The starting design was a 66-residue minibinder with two helices, modelled against a Myb/SANT-like DNA-binding domain-containing protein from Rhizophagus irregularis. All structures and outcomes described here were computed, and none was measured in an experiment.

Target sequence: MAALVPFVPPPPPPFQWTINAARQLIAERRNLHQQFERIANRHHVNAWTIIANRVFAATGFAATSRQCSTKWNTLKRGYENLSRIINNNDDDILIISPNSFNRACFANMNDEFWLQTGNYY

Starting binder sequence: SEEEERELELQVRALYRVLMQTAAKLRRVTARGASPRTIANAYRLYKLWYQDHRAAQRALEAYRAQ

Predicted structure:
């Protein structure tokens, strides 16, 4: 590899996922859920590479497979926190004002597809 | 396209489902006699999702009108 790289391809977006790209990420993760159930954890990077390519194809948002898997975990945590606030029968944990990003993604995750087992979806 | 309209319809339905969840939460905290602050916070959540649902409805209506 050359020691000089004066002109490199643009990196993935450096700072922020867009809401549109995040929603596409959720959709592509849903589409491949059966594959995630079938394959060993060490091979999940292959499925994340497919997801990254599809998100780019659909939105133009360039993210690596690692950035996609990391964002997915963040989205799941945000969903779980909001779901607890909205759906918990133990009450009085209503001190959070959900930010617009987490609110924008919550409805797209409300089928909780990643918690479903089996190959019927 | 039919796919775009279908995606907008699904978004409206998904947001409506969330709105109903927030309404149910508001009813539960009100019926239990929670503090005014708790009730106000539950109402604020309901209003946020109401606005999001209305925005999705307007987006679908605009798409159909073109």
């Amino acid at each position: 590899m050359a020691a000089l790289v004066p002109f490199v391809p643009p990196p993935p977006p450096p700072f922020q996922w867009t809401i549109n790209a995040a929603r596409q990420l959720i959709a592509e993760r849903r589409n491949l859920h059966q594959q995630f159930e079938r394959i060993a954890n060490r091979h999940h990077v292959n499925a994340w590479t497919i997801i990254a390519n599809r998100v780019f194809a659909a939105t133009g948002f360039a993210a690596t497979s690692r950035q996609c898997s990391t964002k997915w975990n963040t989205l799941k945590r945000g969903y779980e926190n909001l779901s607890r606030i909205i759906n918990n029968n133990d009450d009085d944990i209503l001190i959070i004002s959900p930010n617009s990003f987490n609110r924008a993604c919550f409805a797209n995750m409300n089928d909780e597809f990643w918690l479903q087992t089996g190959n019927y979806y | 396209s039919e796919e775009e309209e279908r995606e907008l319809e699904l978004q409206v339905r998904a947001l409506y489902r969330v709105l109903m969840q927030t309404a149910a939460k508001l009813r539960r905290v009100t019926a239990r006699g929670a503090s005014p602050r708790t009730i106000a916070n539950a109402y604020r959540l309901y209003k946020l999702w109401y606005q999001d649902h209305r925005a999705a409805q307007r987006a679908l209506e605009a798409y159909r009108a073109q």

Along the binder's first helix, A14, L15 and V18 lay against target A107, with V18 also reaching F106 and N110. Binder Q11 and Q21 hydrogen-bonded to target N108 and N110, respectively, while T22, K25, R28 and R32 met the target between I86 and D91. From the second helix, binder L45, L48 and W49 covered a patch formed by target I86, P98, R103 and F106, and D52 made a salt bridge with R103. Each candidate carried one binder mutation and was compared with the template, the best design up to that point.

## Candidate 1: V18Y

V18Y was predicted to weaken binding greatly and was discarded. Valine had fitted against target F106, A107 and N110, whereas with tyrosine the binder could not be placed reliably. The aromatic ring was probably too large for this site.

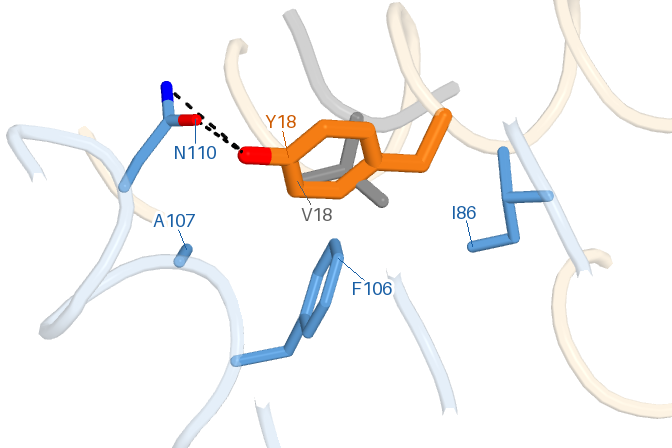
V18Y near target I86, F106, A107 and N110, with the old side chain in gray, the new one in orange and target residues in blue. The close-ups each come from a single predicted structure, whose polar contacts are dashed; some don't hold up in repeat predictions, and the text doesn't count them.

## Candidate 2: A24D

A24D scored about level with the template, which was retained. Neither alanine nor aspartate made lasting contact with the target, which may explain why the charge was tolerated. New contacts from binder R32 to target N89 and binder T38 to target D91 brought no evident benefit.

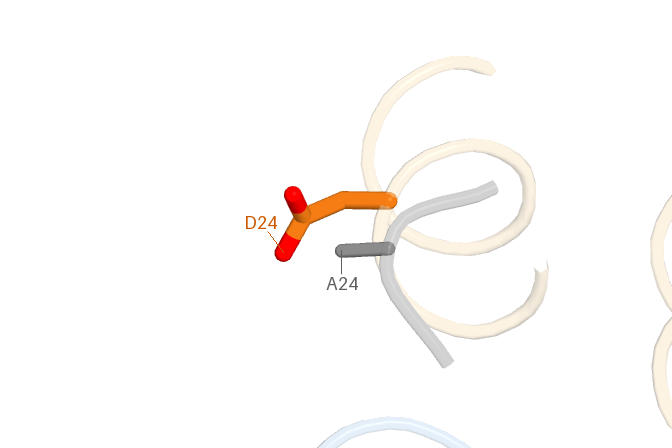
A24D, with no target residue close enough to be drawn.

## Candidate 3: W49F

W49F scored far above the starting design and became the template. Tryptophan had touched target I86, R103 and F106; phenylalanine kept R103 and F106, and binder R32 gained a hydrogen bond to the backbone of target N89. The smaller ring may have let the binder settle more comfortably, although the contacts alone did not account for so large a gain.

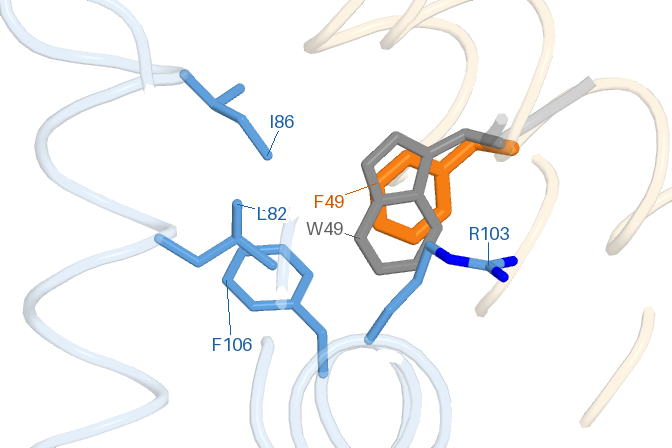
W49F beside target L82, I86, R103 and F106.

## Candidate 4: Q11D

Q11D was expected to hurt binding and was not kept. The glutamine's hydrogen bond to target N108 gave way to a salt bridge with target R23, and binder F49 lost contact with target F106. An exposed charge pair, which competes with water, apparently did not repay what the longer, neutral side chain had provided.

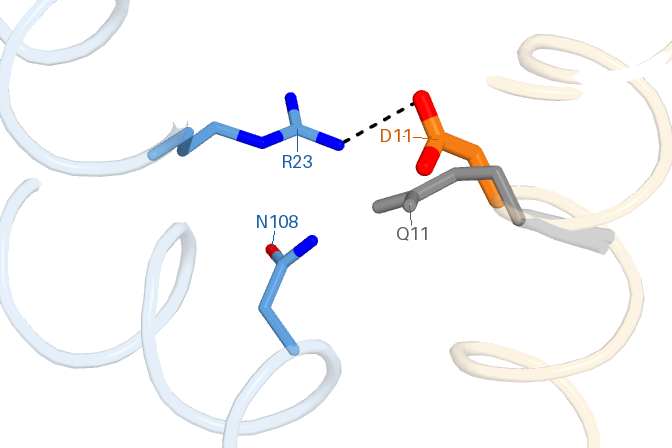
Q11D with target R23 and N108.

## Candidate 5: Q21M

Q21M was predicted to strengthen binding and was carried forward alongside W49F. Glutamine had hydrogen-bonded to target N110, while methionine lay across I86, F106 and N110. Covering that largely nonpolar surface with a flexible, hydrophobic side chain seemed to outweigh both the lost bond and the loss of binder F49's contact with target F106.

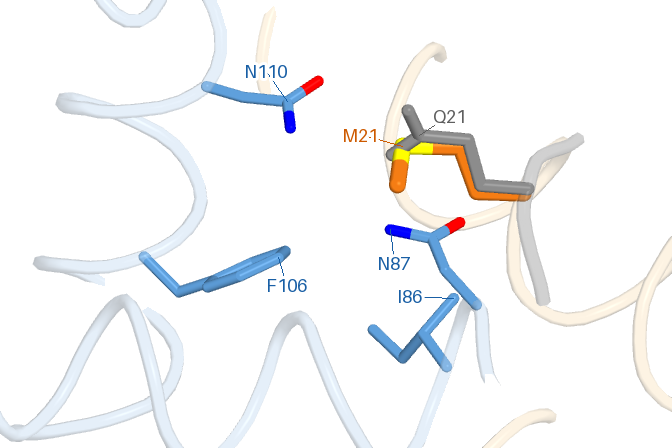
Q21M among target I86, N87, F106 and N110.

## Candidate 6: L48A

L48A left predicted binding essentially unchanged, so leucine stayed. Alanine still rested against target R103, as leucine had, suggesting that the extra bulk contributed little.

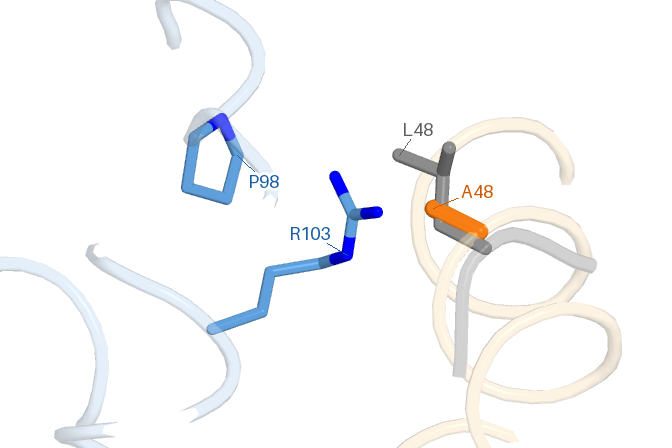
L48A next to target P98 and R103.

## Candidate 7: V18I

V18I scored far below the template and was dropped. Isoleucine met the same target residues as valine: F106, A107 and N110. However, binder A14 lost target A107, and binder F49 shifted from target L82 to F106. Together with the tyrosine result, this suggested a site so snug that even one more carbon displaced the helix.

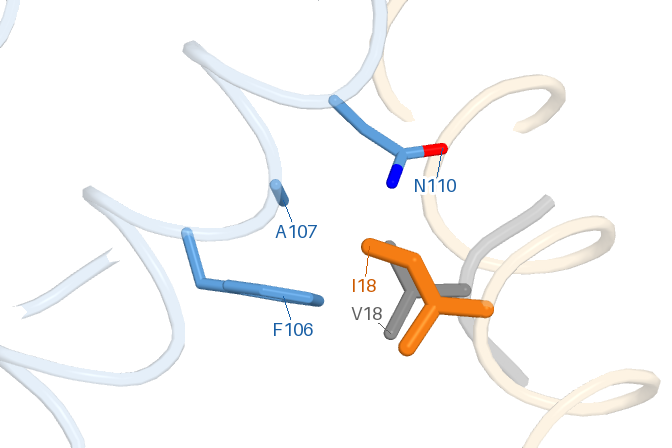
V18I facing target F106, A107 and N110.

## Candidate 8: T38M

With T38M, no appreciable change in binding was predicted, and the template stood. Threonine had only grazed target D91; methionine made fuller contact, while binder F49 lost target L82. A charged loop residue presumably offered little reward for hydrophobic packing.

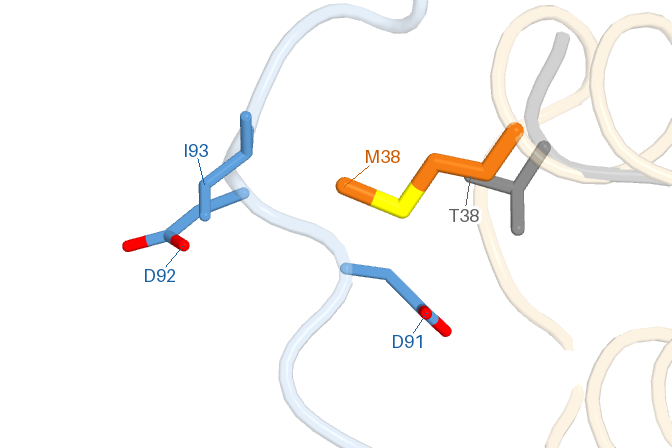
T38M near target D91, D92 and I93.

## Candidate 9: F49W

The reversion F49W was expected to hurt binding severely, and phenylalanine was retained. Tryptophan added target I86, P98 and F106 to the L82 and R103 that phenylalanine touched, and binder L48 regained target P98. Broader contact therefore did not mean a better design. The result agreed with the earlier swap, again suggesting that the larger ring crowded the interface.

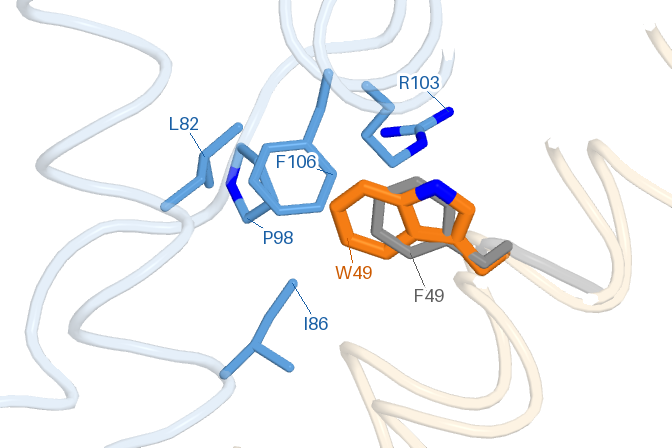
F49W among target L82, I86, P98, R103 and F106.

## Candidate 10: D52S

D52S was predicted to weaken binding sharply and was set aside. Aspartate had formed a salt bridge with target R103, which the short, uncharged serine scarcely reached. Although binder F49 gained target F106, the first helix loosened: A14, V18 and M21 lost target A107, N110 and F106, respectively. The charge pair thus appeared to help position the whole binder.

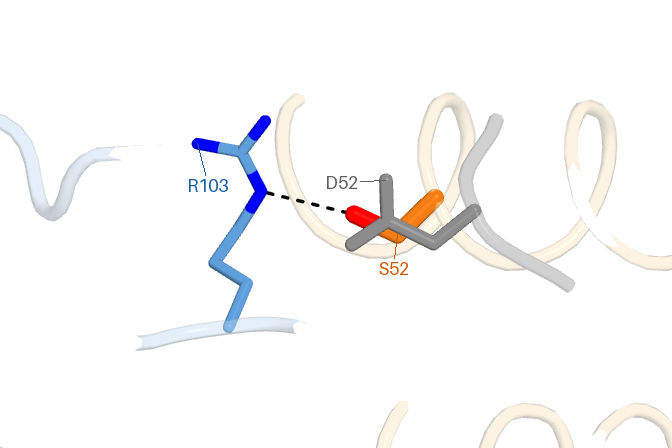
D52S opposite target R103.

## Candidate 11: L45D

L45D scored far below the template and went no further. Leucine had nestled against target I86 and P98, but aspartate yielded no dependable model of the complex. Burying a charge against these nonpolar residues, without a compensating partner, would probably be costly.

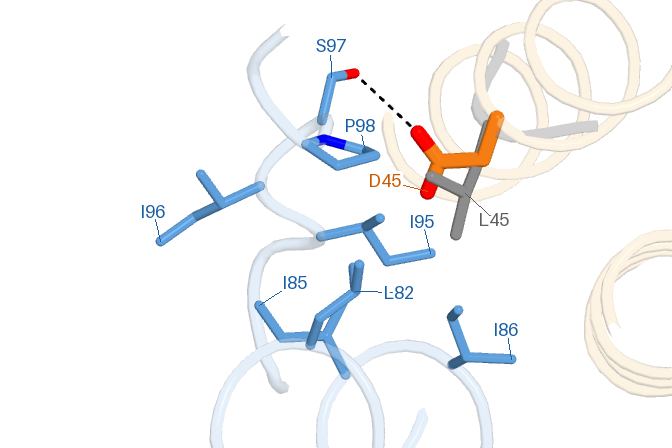
L45D near target L82, I85, I86 and I95 to P98.

## Candidate 12: L15A

L15A was expected to hurt binding greatly, so leucine was kept. Alanine only brushed target A107, against which leucine had sat firmly. Nearby, binder Q11, A14 and V18 lost their respective contacts with target N108, A107 and N110, though binder F49 gained target I86. The leucine's bulk seemed to seat this stretch of helix.

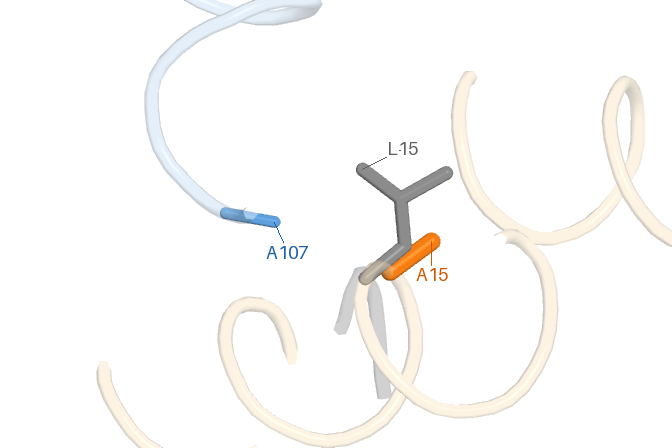
L15A beside target A107.

## Candidate 13: A14R

A14R scored above the template and replaced it, joining W49F and Q21M. Arginine preserved alanine's contact with target A107 and extended to N108, which it both touched and hydrogen-bonded. Binder Q11 gained packing and a hydrogen bond with target R23, and binder R17 bonded to target N110, while F49 lost target L82. This wider polar network apparently outweighed any repulsion from the nearby positive charges of target R23 and R30.

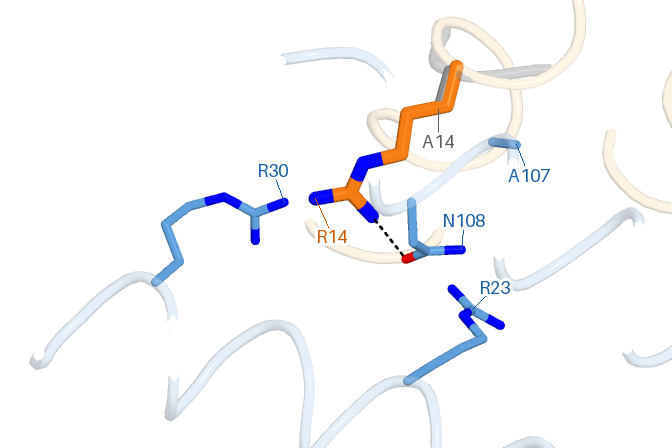
A14R with target R23, R30, A107 and N108.

## Candidate 14: D52Q

D52Q was predicted to weaken binding and was not adopted. Glutamine exchanged the salt bridge with target R103 for a hydrogen bond to that residue's backbone. Binder Q11 and R14 drew away from target R23, while binder N41 bonded to the backbone of target L94 and F49 gained target L82 and F106. As with serine, a neutral side chain seemed unable to replace the negative charge.

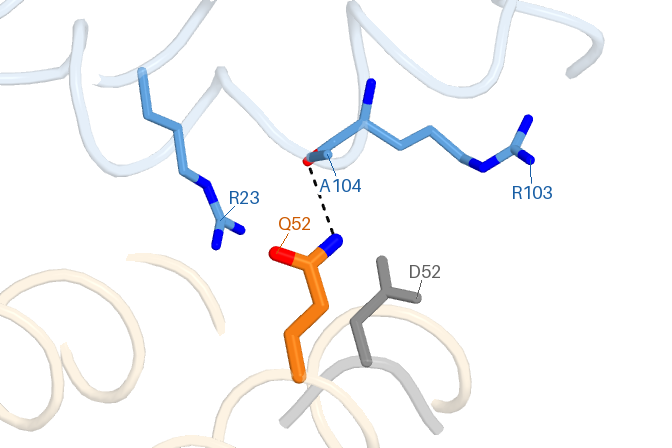
D52Q near target R23, R103 and A104.

## Candidate 15: R28Y

R28Y was expected neither to help nor to hurt, and the template was unchanged. Arginine had hydrogen-bonded to the backbone of target I86; tyrosine instead bonded to the backbone of N89 and leaned on that residue. Binder N41 and R44 also gained contacts with target I95 and S97, respectively. The two arrangements appeared roughly equivalent.

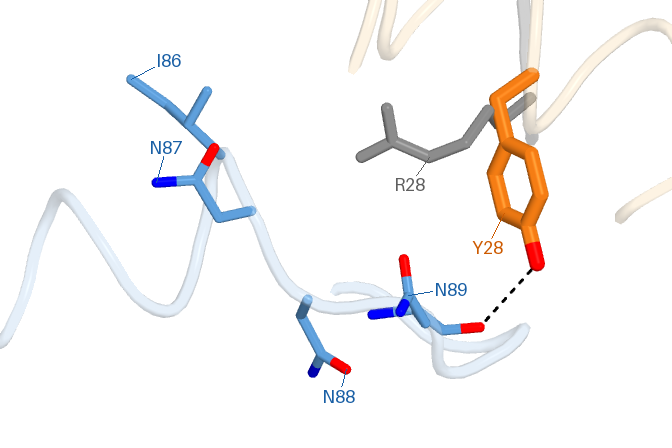
R28Y alongside target I86, N87, N88 and N89.

## Candidate 16: R44D

R44D scored much the same as the template and was not carried forward. Arginine had hardly reached target L94, and aspartate had no persistent partner, so the charge reversal probably fell outside the working interface. Added contacts from binder R32 to the backbone of target N89 and binder F49 to target L82 made no clear difference.

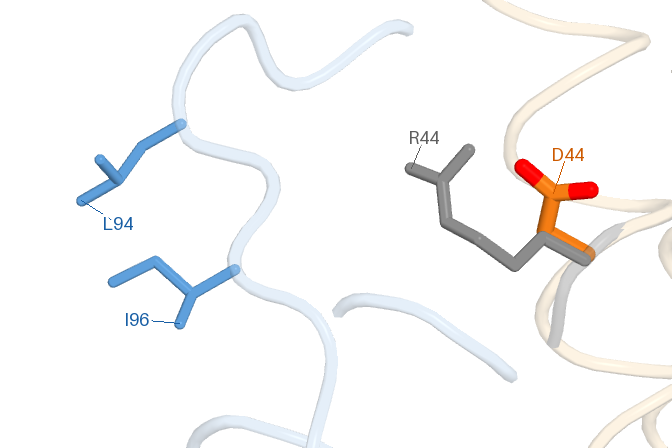
R44D near target L94 and I96.

## The resulting design

The best design combined A14R, Q21M and W49F. It scored far above the starting design, and its interface was modelled with confidence.

Final binder sequence: SEEEERELELQVRRLYRVLMMTAAKLRRVTARGASPRTIANAYRLYKLFYQDHRAAQRALEAYRAQ

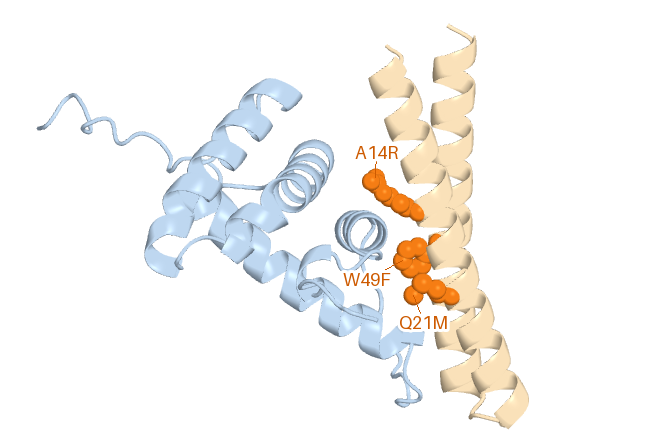
The whole final complex, with the target in pale blue, the binder in pale orange and side chains that differ from the start as orange spheres.

The predictions favored closely sized hydrophobic side chains over the target surface formed by I86, P98, R103, F106 and A107. On the binder, that meant leucine at 15, valine at 18, methionine at 21, leucine at 45 and phenylalanine at 49. Around this core, they favored a negative charge at 52 to pair with target R103, and glutamine at 11 and arginine at 14 to hydrogen-bond with target N108. Binder positions 24, 28, 38, 44 and 48 tolerated the single substitution tried at each.

The changes to avoid, according to the same predictions, were enlarging position 18, using tryptophan at 49, trimming 15 to alanine, placing aspartate at 11 or 45, and neutralizing 52. Overall, the modelled target preferred a well-fitted nonpolar core with well-placed polar partners to the mere addition of contacts.